# A nanobody against a DUF6894 domain

How can a binder hold a strand whose backbone offers hydrogen bonds when the surrounding surface mixes greasy and acidic side chains? The target here is a DUF6894 domain-containing protein from Brevundimonas, possibly one domain of it. The site spans strand residues and a neighboring helix.

Target sequence: MATYDFIVSGVDPEMALQSVASSDADAWREAVLFLSEILRERPVREGGAFLLEIIVRNEGREVCRVCASSG

Starting nanobody: DVQLVESGGGLVQAGGSLRVSCAASGRTIIRLNMGWFRQAPGKEREFVAAIDDSDGNTYYADSVKGRFTISRDSAKNTVYLQMNSLKPEDTAVYYCAAWSFRPGFVPVTPEGIDYWGQGTQVTVSS

Every structure and every shift in binding described here is computed, not measured. Numbering runs sequentially along each chain, without an antibody scheme. Each variant changes the parent sequence, meaning the best binder so far, and is compared with it.

## CDR3 along the target strand

Is the interaction with the target likely to be reinforced by Val108→Thr and Gly112→Leu?

Result: No, it is likely undermined. The binder's Val108 pairs backbones with target Ala16 and rests against Ala16, Leu17 and Gln18, while binder Gly112 only grazes target Met15. The variant has no reliable pose, so neither change can be singled out.

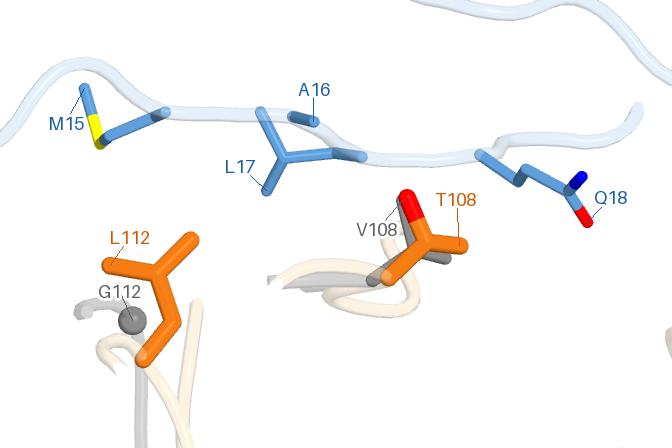
Val108→Thr and Gly112→Leu near target Met15 through Gln18, with old side chains gray, new ones orange and target residues blue. In every panel, a dashed line is a polar contact in that particular model; only those that persist from model to model count as bonds in the text.

Would Asn57→Arg, Val106→Ile and Val108→Ile hurt the binder's grip?

Result: Yes, predicted binding weakens sharply. In the parent, CDR2's Asn57 touches target Val20, and the two valines pair backbones with target Gln18 and Ala16. Larger side chains might crowd this arrangement, but the variant's placement is too uncertain to tell.

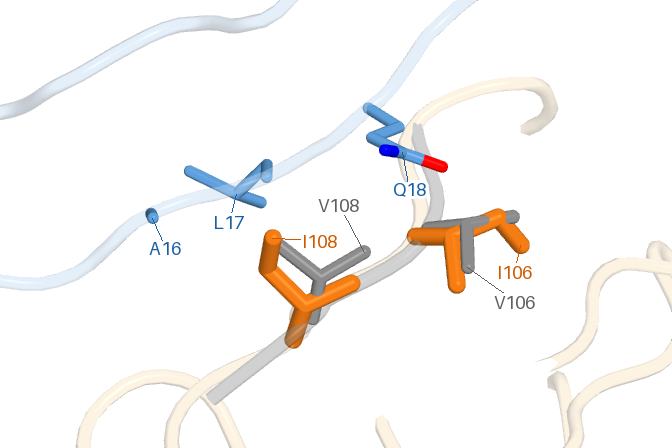
Val106→Ile and Val108→Ile beside target Ala16, Leu17 and Gln18.

Would Met34→Thr, Pro107→Leu and Glu111→Gly be expected to raise or lower binding?

Result: Raise it, most likely by a large margin, and this becomes the parent. Binder Pro107 meets target Leu17; leucine also reaches Met15, plausibly burying more nonpolar surface. Binder Glu111 lies against target Pro13, whereas glycine merely brushes Pro13 through Met15 and removes a negative charge near Glu14. Binder Val106 also settles against target Gln18. Position 34, in CDR1, makes no steady contact either way, and credit remains shared.

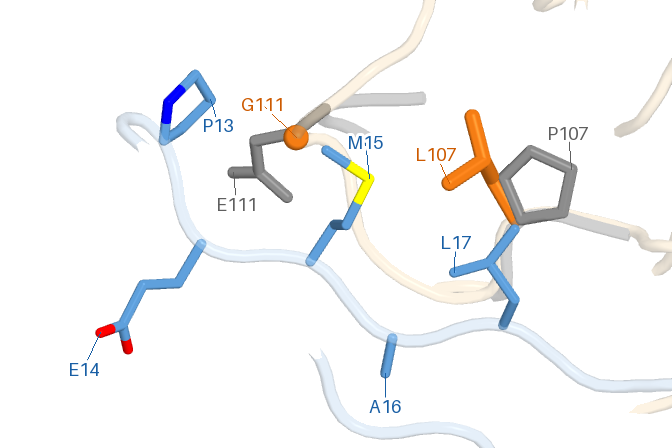
Pro107→Leu and Glu111→Gly beside target Pro13 through Leu17.

If Phe101→Ile, Val106→His and Leu107→Val went into the binder, would the complex be more or less stable?

Result: Much less stable, the prediction says, with no dependable pose. The binder's Phe101 and Leu107 both cover target Met15 and Leu17, and Phe101 also meets the target's Phe34. Smaller, branched replacements may leave gaps, while histidine might disturb the pairing with target Gln18.

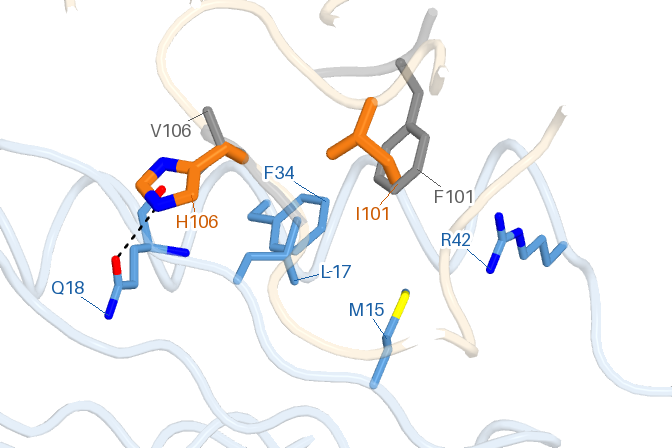
Phe101→Ile and Val106→His near target Met15, Leu17, Gln18 and Phe34.

## CDR2, CDR3 and the neighboring helix

Are Tyr59→Phe, Arg102→His and Leu107→Ser likely to reinforce the interaction?

Result: No, they likely undermine it. Binder Phe59 keeps tyrosine's packing against target Thr3 and Gln18 through Val20 but, lacking the hydroxyl, loses the hydrogen bond to Val20's backbone. Binder His102 hydrogen-bonds to target Glu37 in place of arginine's salt bridges to Glu30 and Glu37. Binder Ser107 gives up leucine's packing, and Val108 slips off target Leu17. Any of these losses could contribute.

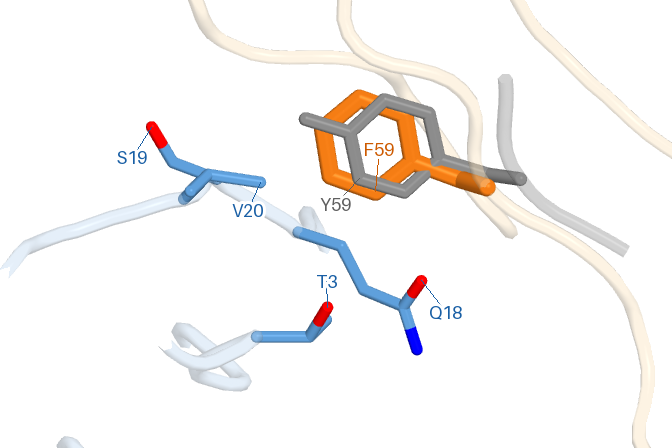
Tyr59→Phe beside target Thr3, Gln18, Ser19 and Val20.

Would Tyr59→Arg, Thr109→Gln and Gly112→Lys hurt the grip?

Result: Yes, modelled binding falls steeply and no clear pose emerges. The binder's Tyr59 and Thr109 both combine packing with a hydrogen bond to target backbone, at Val20 and Ala16 respectively. Long, flexible replacements may reproduce that fit poorly. The part played by binder Lys112 is unknown.

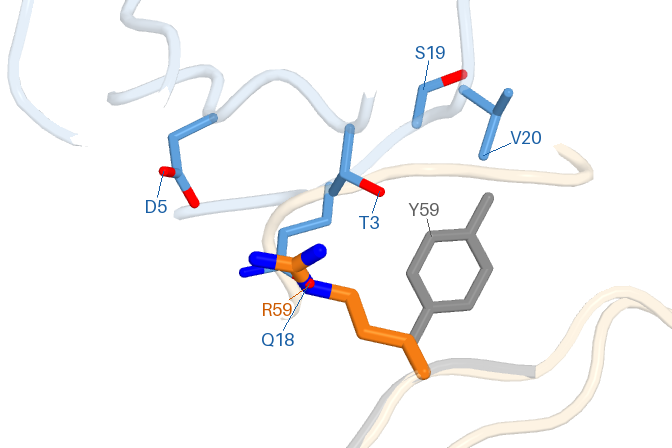
Tyr59→Arg, overlaid on the parent's pose, near target Thr3 and Gln18 through Val20.

Should Phe101→Tyr, Phe105→Tyr and Leu107→Pro raise or lower binding?

Result: Most likely lower it greatly, and the pose becomes uncertain. The binder's Phe105 sits against target Phe6, Leu17, Ser19 and Glu30, sharing Leu17 with binder Phe101. Hydroxyls may be costly in this largely greasy patch. Proline presumably gives up contact with target Met15, although the starting binder docks with it.

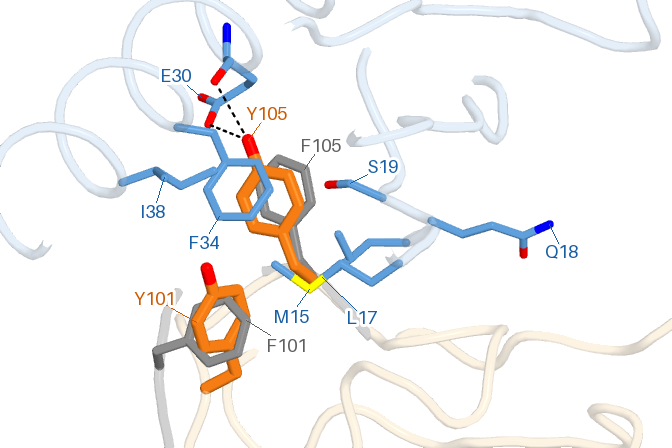
Phe101→Tyr and Phe105→Tyr near target Met15, Leu17, Ser19, Glu30 and Phe34.

With Tyr59→Arg, Val106→Leu and Gly111→Arg, would the complex be more or less stable?

Result: Far less stable in the calculation, with no trustworthy placement. The binder's Tyr59 and Val106 both lean on target Gln18, so this variant alters both at once, besides adding bulk near target Pro13. Arginine at 59 recurs in a poor outcome, but is never tested alone.

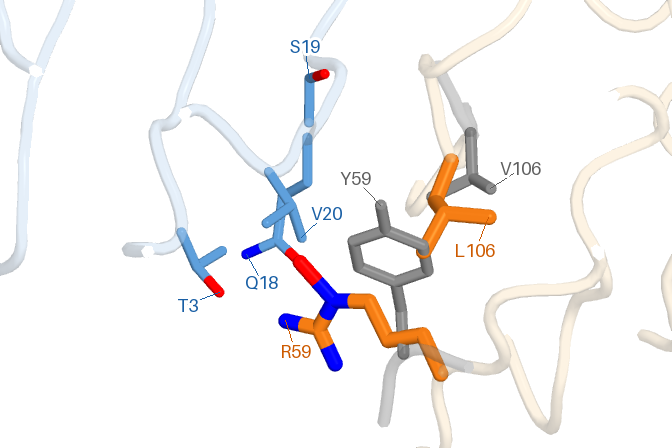
Tyr59→Arg and Val106→Leu beside target Thr3 and Gln18 through Val20.

Is the interaction likely to be reinforced by Arg102→Gly, Gly104→Thr and Gly112→Gln?

Result: No, it is likely undermined severely, and no pose is convincing. Glycine at binder position 102 cannot form salt bridges to the target's acidic helix. The binder's Gly104 hydrogen-bonds through its backbone to target Ser19, and threonine may resist the required loop shape. Binder position 112 has little contact to lose.

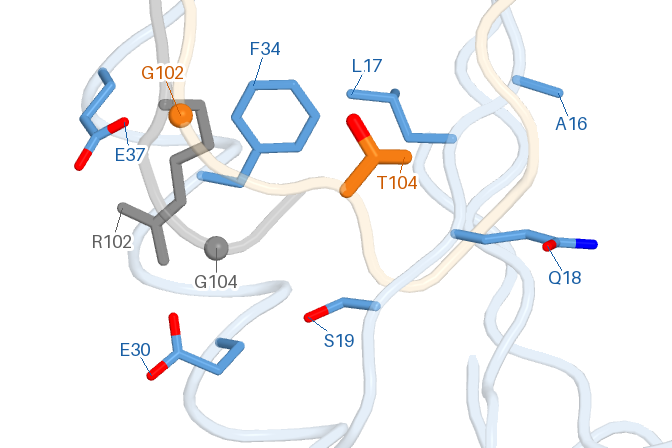
Arg102→Gly and Gly104→Thr, overlaid on the parent's pose, near target Ser19, Glu30, Phe34 and Glu37.

Would Phe105→Ser, Val106→Ser and Leu107→Trp hurt the grip?

Result: Yes, a large loss is predicted, with the docking unresolved. Serine cannot fill the space that binder Phe105 occupies against target Phe6 and Leu17, and it offers less surface than Val106 to target Gln18. Tryptophan's bulk at 107 evidently does not compensate.

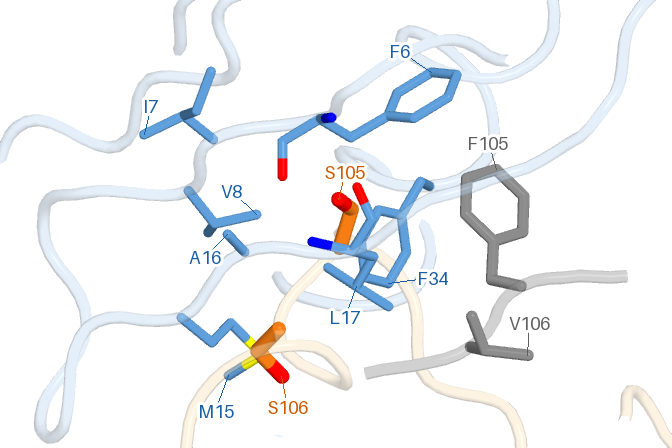
Phe105→Ser and Val106→Ser, overlaid on the parent's pose, near target Phe6, Met15, Leu17 and Phe34.

## CDR1 and CDR2 beyond the contact surface

Would Ile29→Val and Asp55→Thr be expected to raise or lower binding?

Result: Raise it, most likely, and both changes enter the parent. Neither binder position touches the target steadily before or after, so contacts do not explain the gain. An effect on loop shape or overall charge is possible.

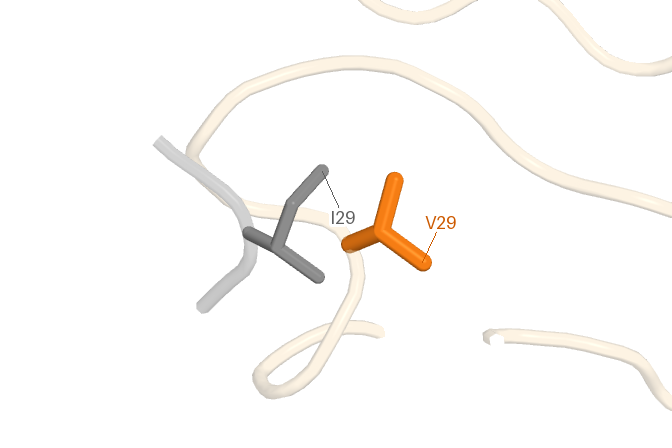
Ile29→Val, with no target residue close enough to be drawn.

## The hydrophobic patch and its margins

If Gly104→Thr, Phe105→Asn and Thr109→Val went in, would the complex be more or less stable?

Result: Much less stable, by prediction, and without a credible pose. Asparagine puts a polar amide where binder Phe105 meets target Phe6 and Leu17. Valine resembles Thr109 in shape but has no hydroxyl to offer target Ala16. Losing the flexible Gly104 may add strain.

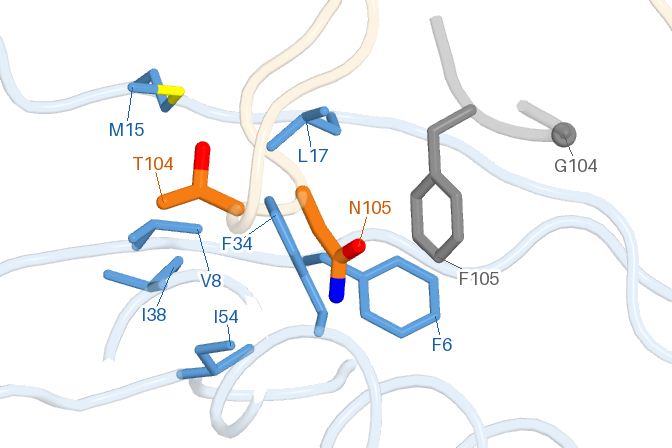
Gly104→Thr and Phe105→Asn, overlaid on the parent's pose, near target Phe6, Met15, Leu17 and Phe34.

Are Phe101→Tyr, Phe105→Leu and Gly111→His likely to reinforce the interaction?

Result: No, they likely undermine it badly. Binder Tyr101 keeps target Phe34 but loses Leu17. Binder Leu105 holds target Phe6 and Leu17 while trading Ser19 for Phe34. Binder His111 gains packing against target Pro13 and Met15 and a hydrogen bond to Pro13's backbone. These peripheral gains apparently cannot offset the altered central packing.

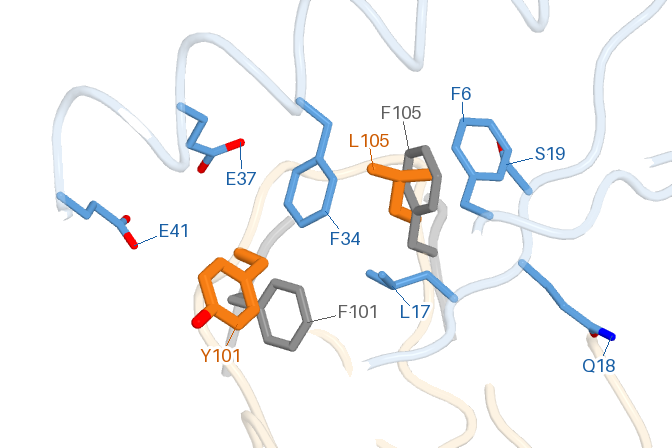
Phe101→Tyr and Phe105→Leu near target Phe6, Leu17, Ser19 and Phe34.

Would Arg102→Asn, Gly104→Thr and Leu107→Val hurt the grip?

Result: Yes, computed binding drops heavily, leaving the pose in doubt. Asparagine lacks the charge and reach that binder Arg102 brings to target Glu30 and Glu37. Valine may fall short of target Met15, and threonine again replaces the glycine that bonds to target Ser19.

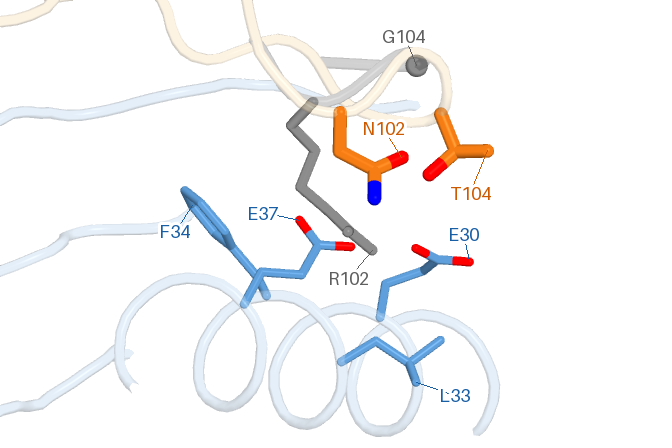
Arg102→Asn and Gly104→Thr, overlaid on the parent's pose, near target Glu30, Leu33, Phe34 and Glu37.

Should Phe101→Leu, Val106→Thr and Leu107→Asp raise or lower binding?

Result: Most likely lower it a great deal, with no firm pose to inspect. Aspartate brings charge to where binder Leu107 covers target Met15 and Leu17, a probable penalty. Leucine at 101 removes the ring facing target Phe34, and threonine at 106 makes the contact with target Gln18 more polar.

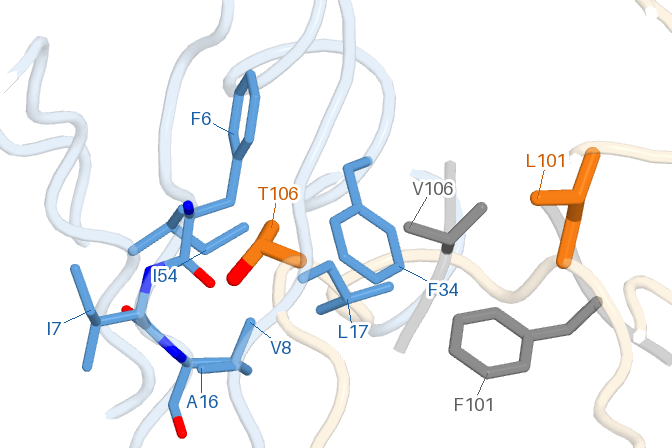
Phe101→Leu and Val106→Thr, overlaid on the parent's pose, near target Phe6, Ala16, Leu17 and Phe34.

## The ends of the target strand

With Asn57→Glu and Gly111→Ser, would the complex be more or less stable?

Result: Far less stable, according to the prediction. Yet binder Glu57 packs against target Val20, which asparagine only skims in this parent. Binder Ser111 also firms up glycine's glancing contacts, touching target Pro13 and hydrogen-bonding to Glu14's backbone. The contacts do not explain the loss, though placing charge beside a valine could be costly.

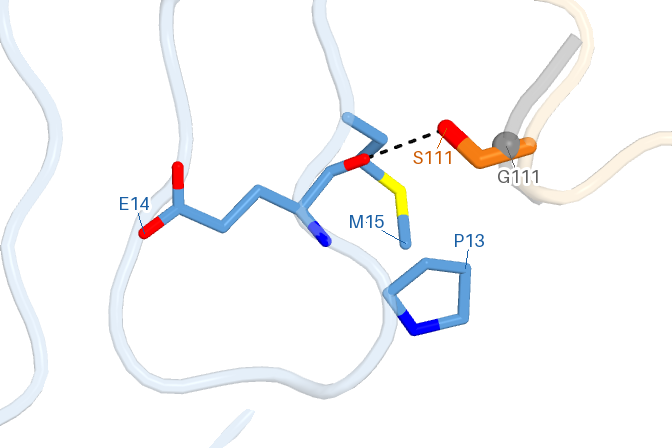
Gly111→Ser beside target Pro13, Glu14 and Met15.

Is the interaction likely to be reinforced by Tyr59→Thr and Val108→Phe?

Result: No, it is likely undermined substantially, and the binder cannot be placed reliably. Threonine is probably too short to replace binder Tyr59 across target Thr3 and Gln18 through Val20. A ring at binder position 108 may crowd the backbone pairing with target Ala16.

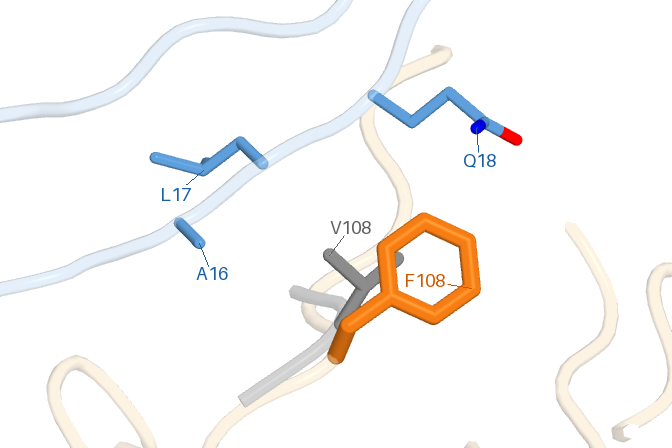
Val108→Phe beside target Ala16, Leu17 and Gln18.

Would Asp53→Ser, Trp99→Glu and Val108→Thr hurt the grip?

Result: No, they are predicted to improve it, and this becomes the parent. Binder Thr108 keeps valine's backbone pairing and adds a hydrogen bond to target Ala16's backbone, while its packing narrows to Gln18. Binder Thr109 gains target Met15, and Val106 loses its packing against target Gln18. Binder positions 53 and 99 have no steady contact before or after. The new bond may help, but Thr108 fares worse alongside Leu112 in the starting binder, so its value may depend on context.

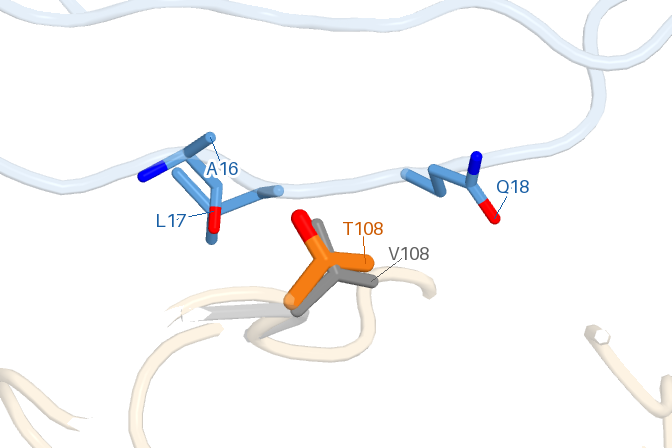
Val108→Thr beside target Ala16, Leu17 and Gln18.

Would Val29→Ile, Gly111→Pro and Gly112→Tyr be expected to raise or lower binding?

Result: Neither; binding is likely about unchanged, and the parent stays. Where the glycines only brush the target, binder Pro111 packs against target Pro13, and binder Tyr112 meets Pro13 and Met15 and hydrogen-bonds to Pro13's backbone. Binder Val106 regains its packing against target Gln18, and position 29 stays out of contact. More contacts bring no net predicted benefit.

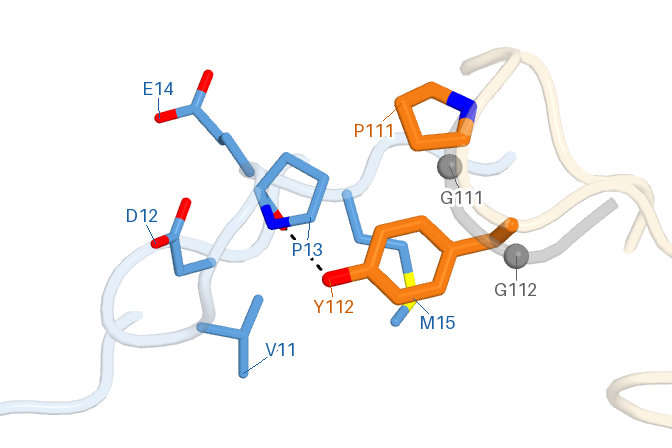
Gly111→Pro and Gly112→Tyr beside target Val11 through Met15.

## What this target wants from a binder

The best design carries Ile29→Val, Met34→Thr, Asp53→Ser, Asp55→Thr, Trp99→Glu, Pro107→Leu, Val108→Thr and Glu111→Gly. It is predicted to bind far better than the start, with a confidently modelled interface.

Final nanobody: DVQLVESGGGLVQAGGSLRVSCAASGRTVIRLNTGWFRQAPGKEREFVAAIDSSTGNTYYADSVKGRFTISRDSAKNTVYLQMNSLKPEDTAVYYCAAESFRPGFVLTTPGGIDYWGQGTQVTVSS

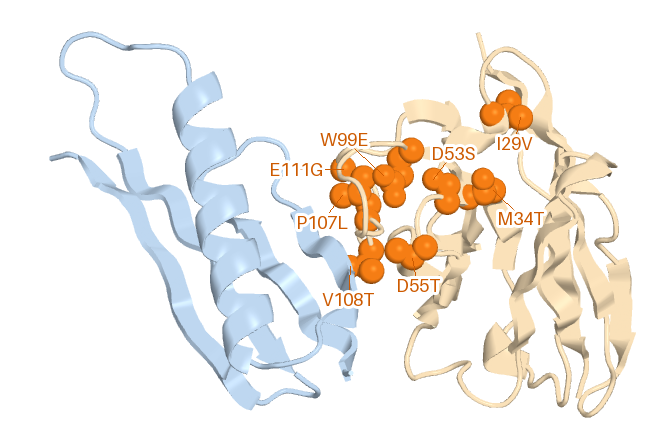
The whole final complex, with the target pale blue, the binder pale orange and side chains that differ from the start shown as orange spheres.

Because changes always come in groups, preferences at single positions are inferences. The predictions favor a nonpolar center, with binder Phe101, Phe105 and Leu107 gathered around target Leu17 and reaching Phe6, Met15 and Phe34. Along the target strand, they favor binder Gly104 at Ser19, compact Val106 pairing with Gln18, and small hydroxyl-bearing Thr108 and Thr109 bonding to Ala16. On the flanks, the binder's Tyr59 supplies a ring and a hydroxyl at target Val20, and its Arg102 supplies a long positive side chain for target Glu30 and Glu37.

The predictions argue against shrinking the central side chains or making them polar, adding bulk at binder positions 104, 106 or 108, and removing Tyr59's hydroxyl or Arg102's charge. Glycine suffices at binder positions 111 and 112, where no variant with extra contacts to the target's Pro13 loop improves predicted binding.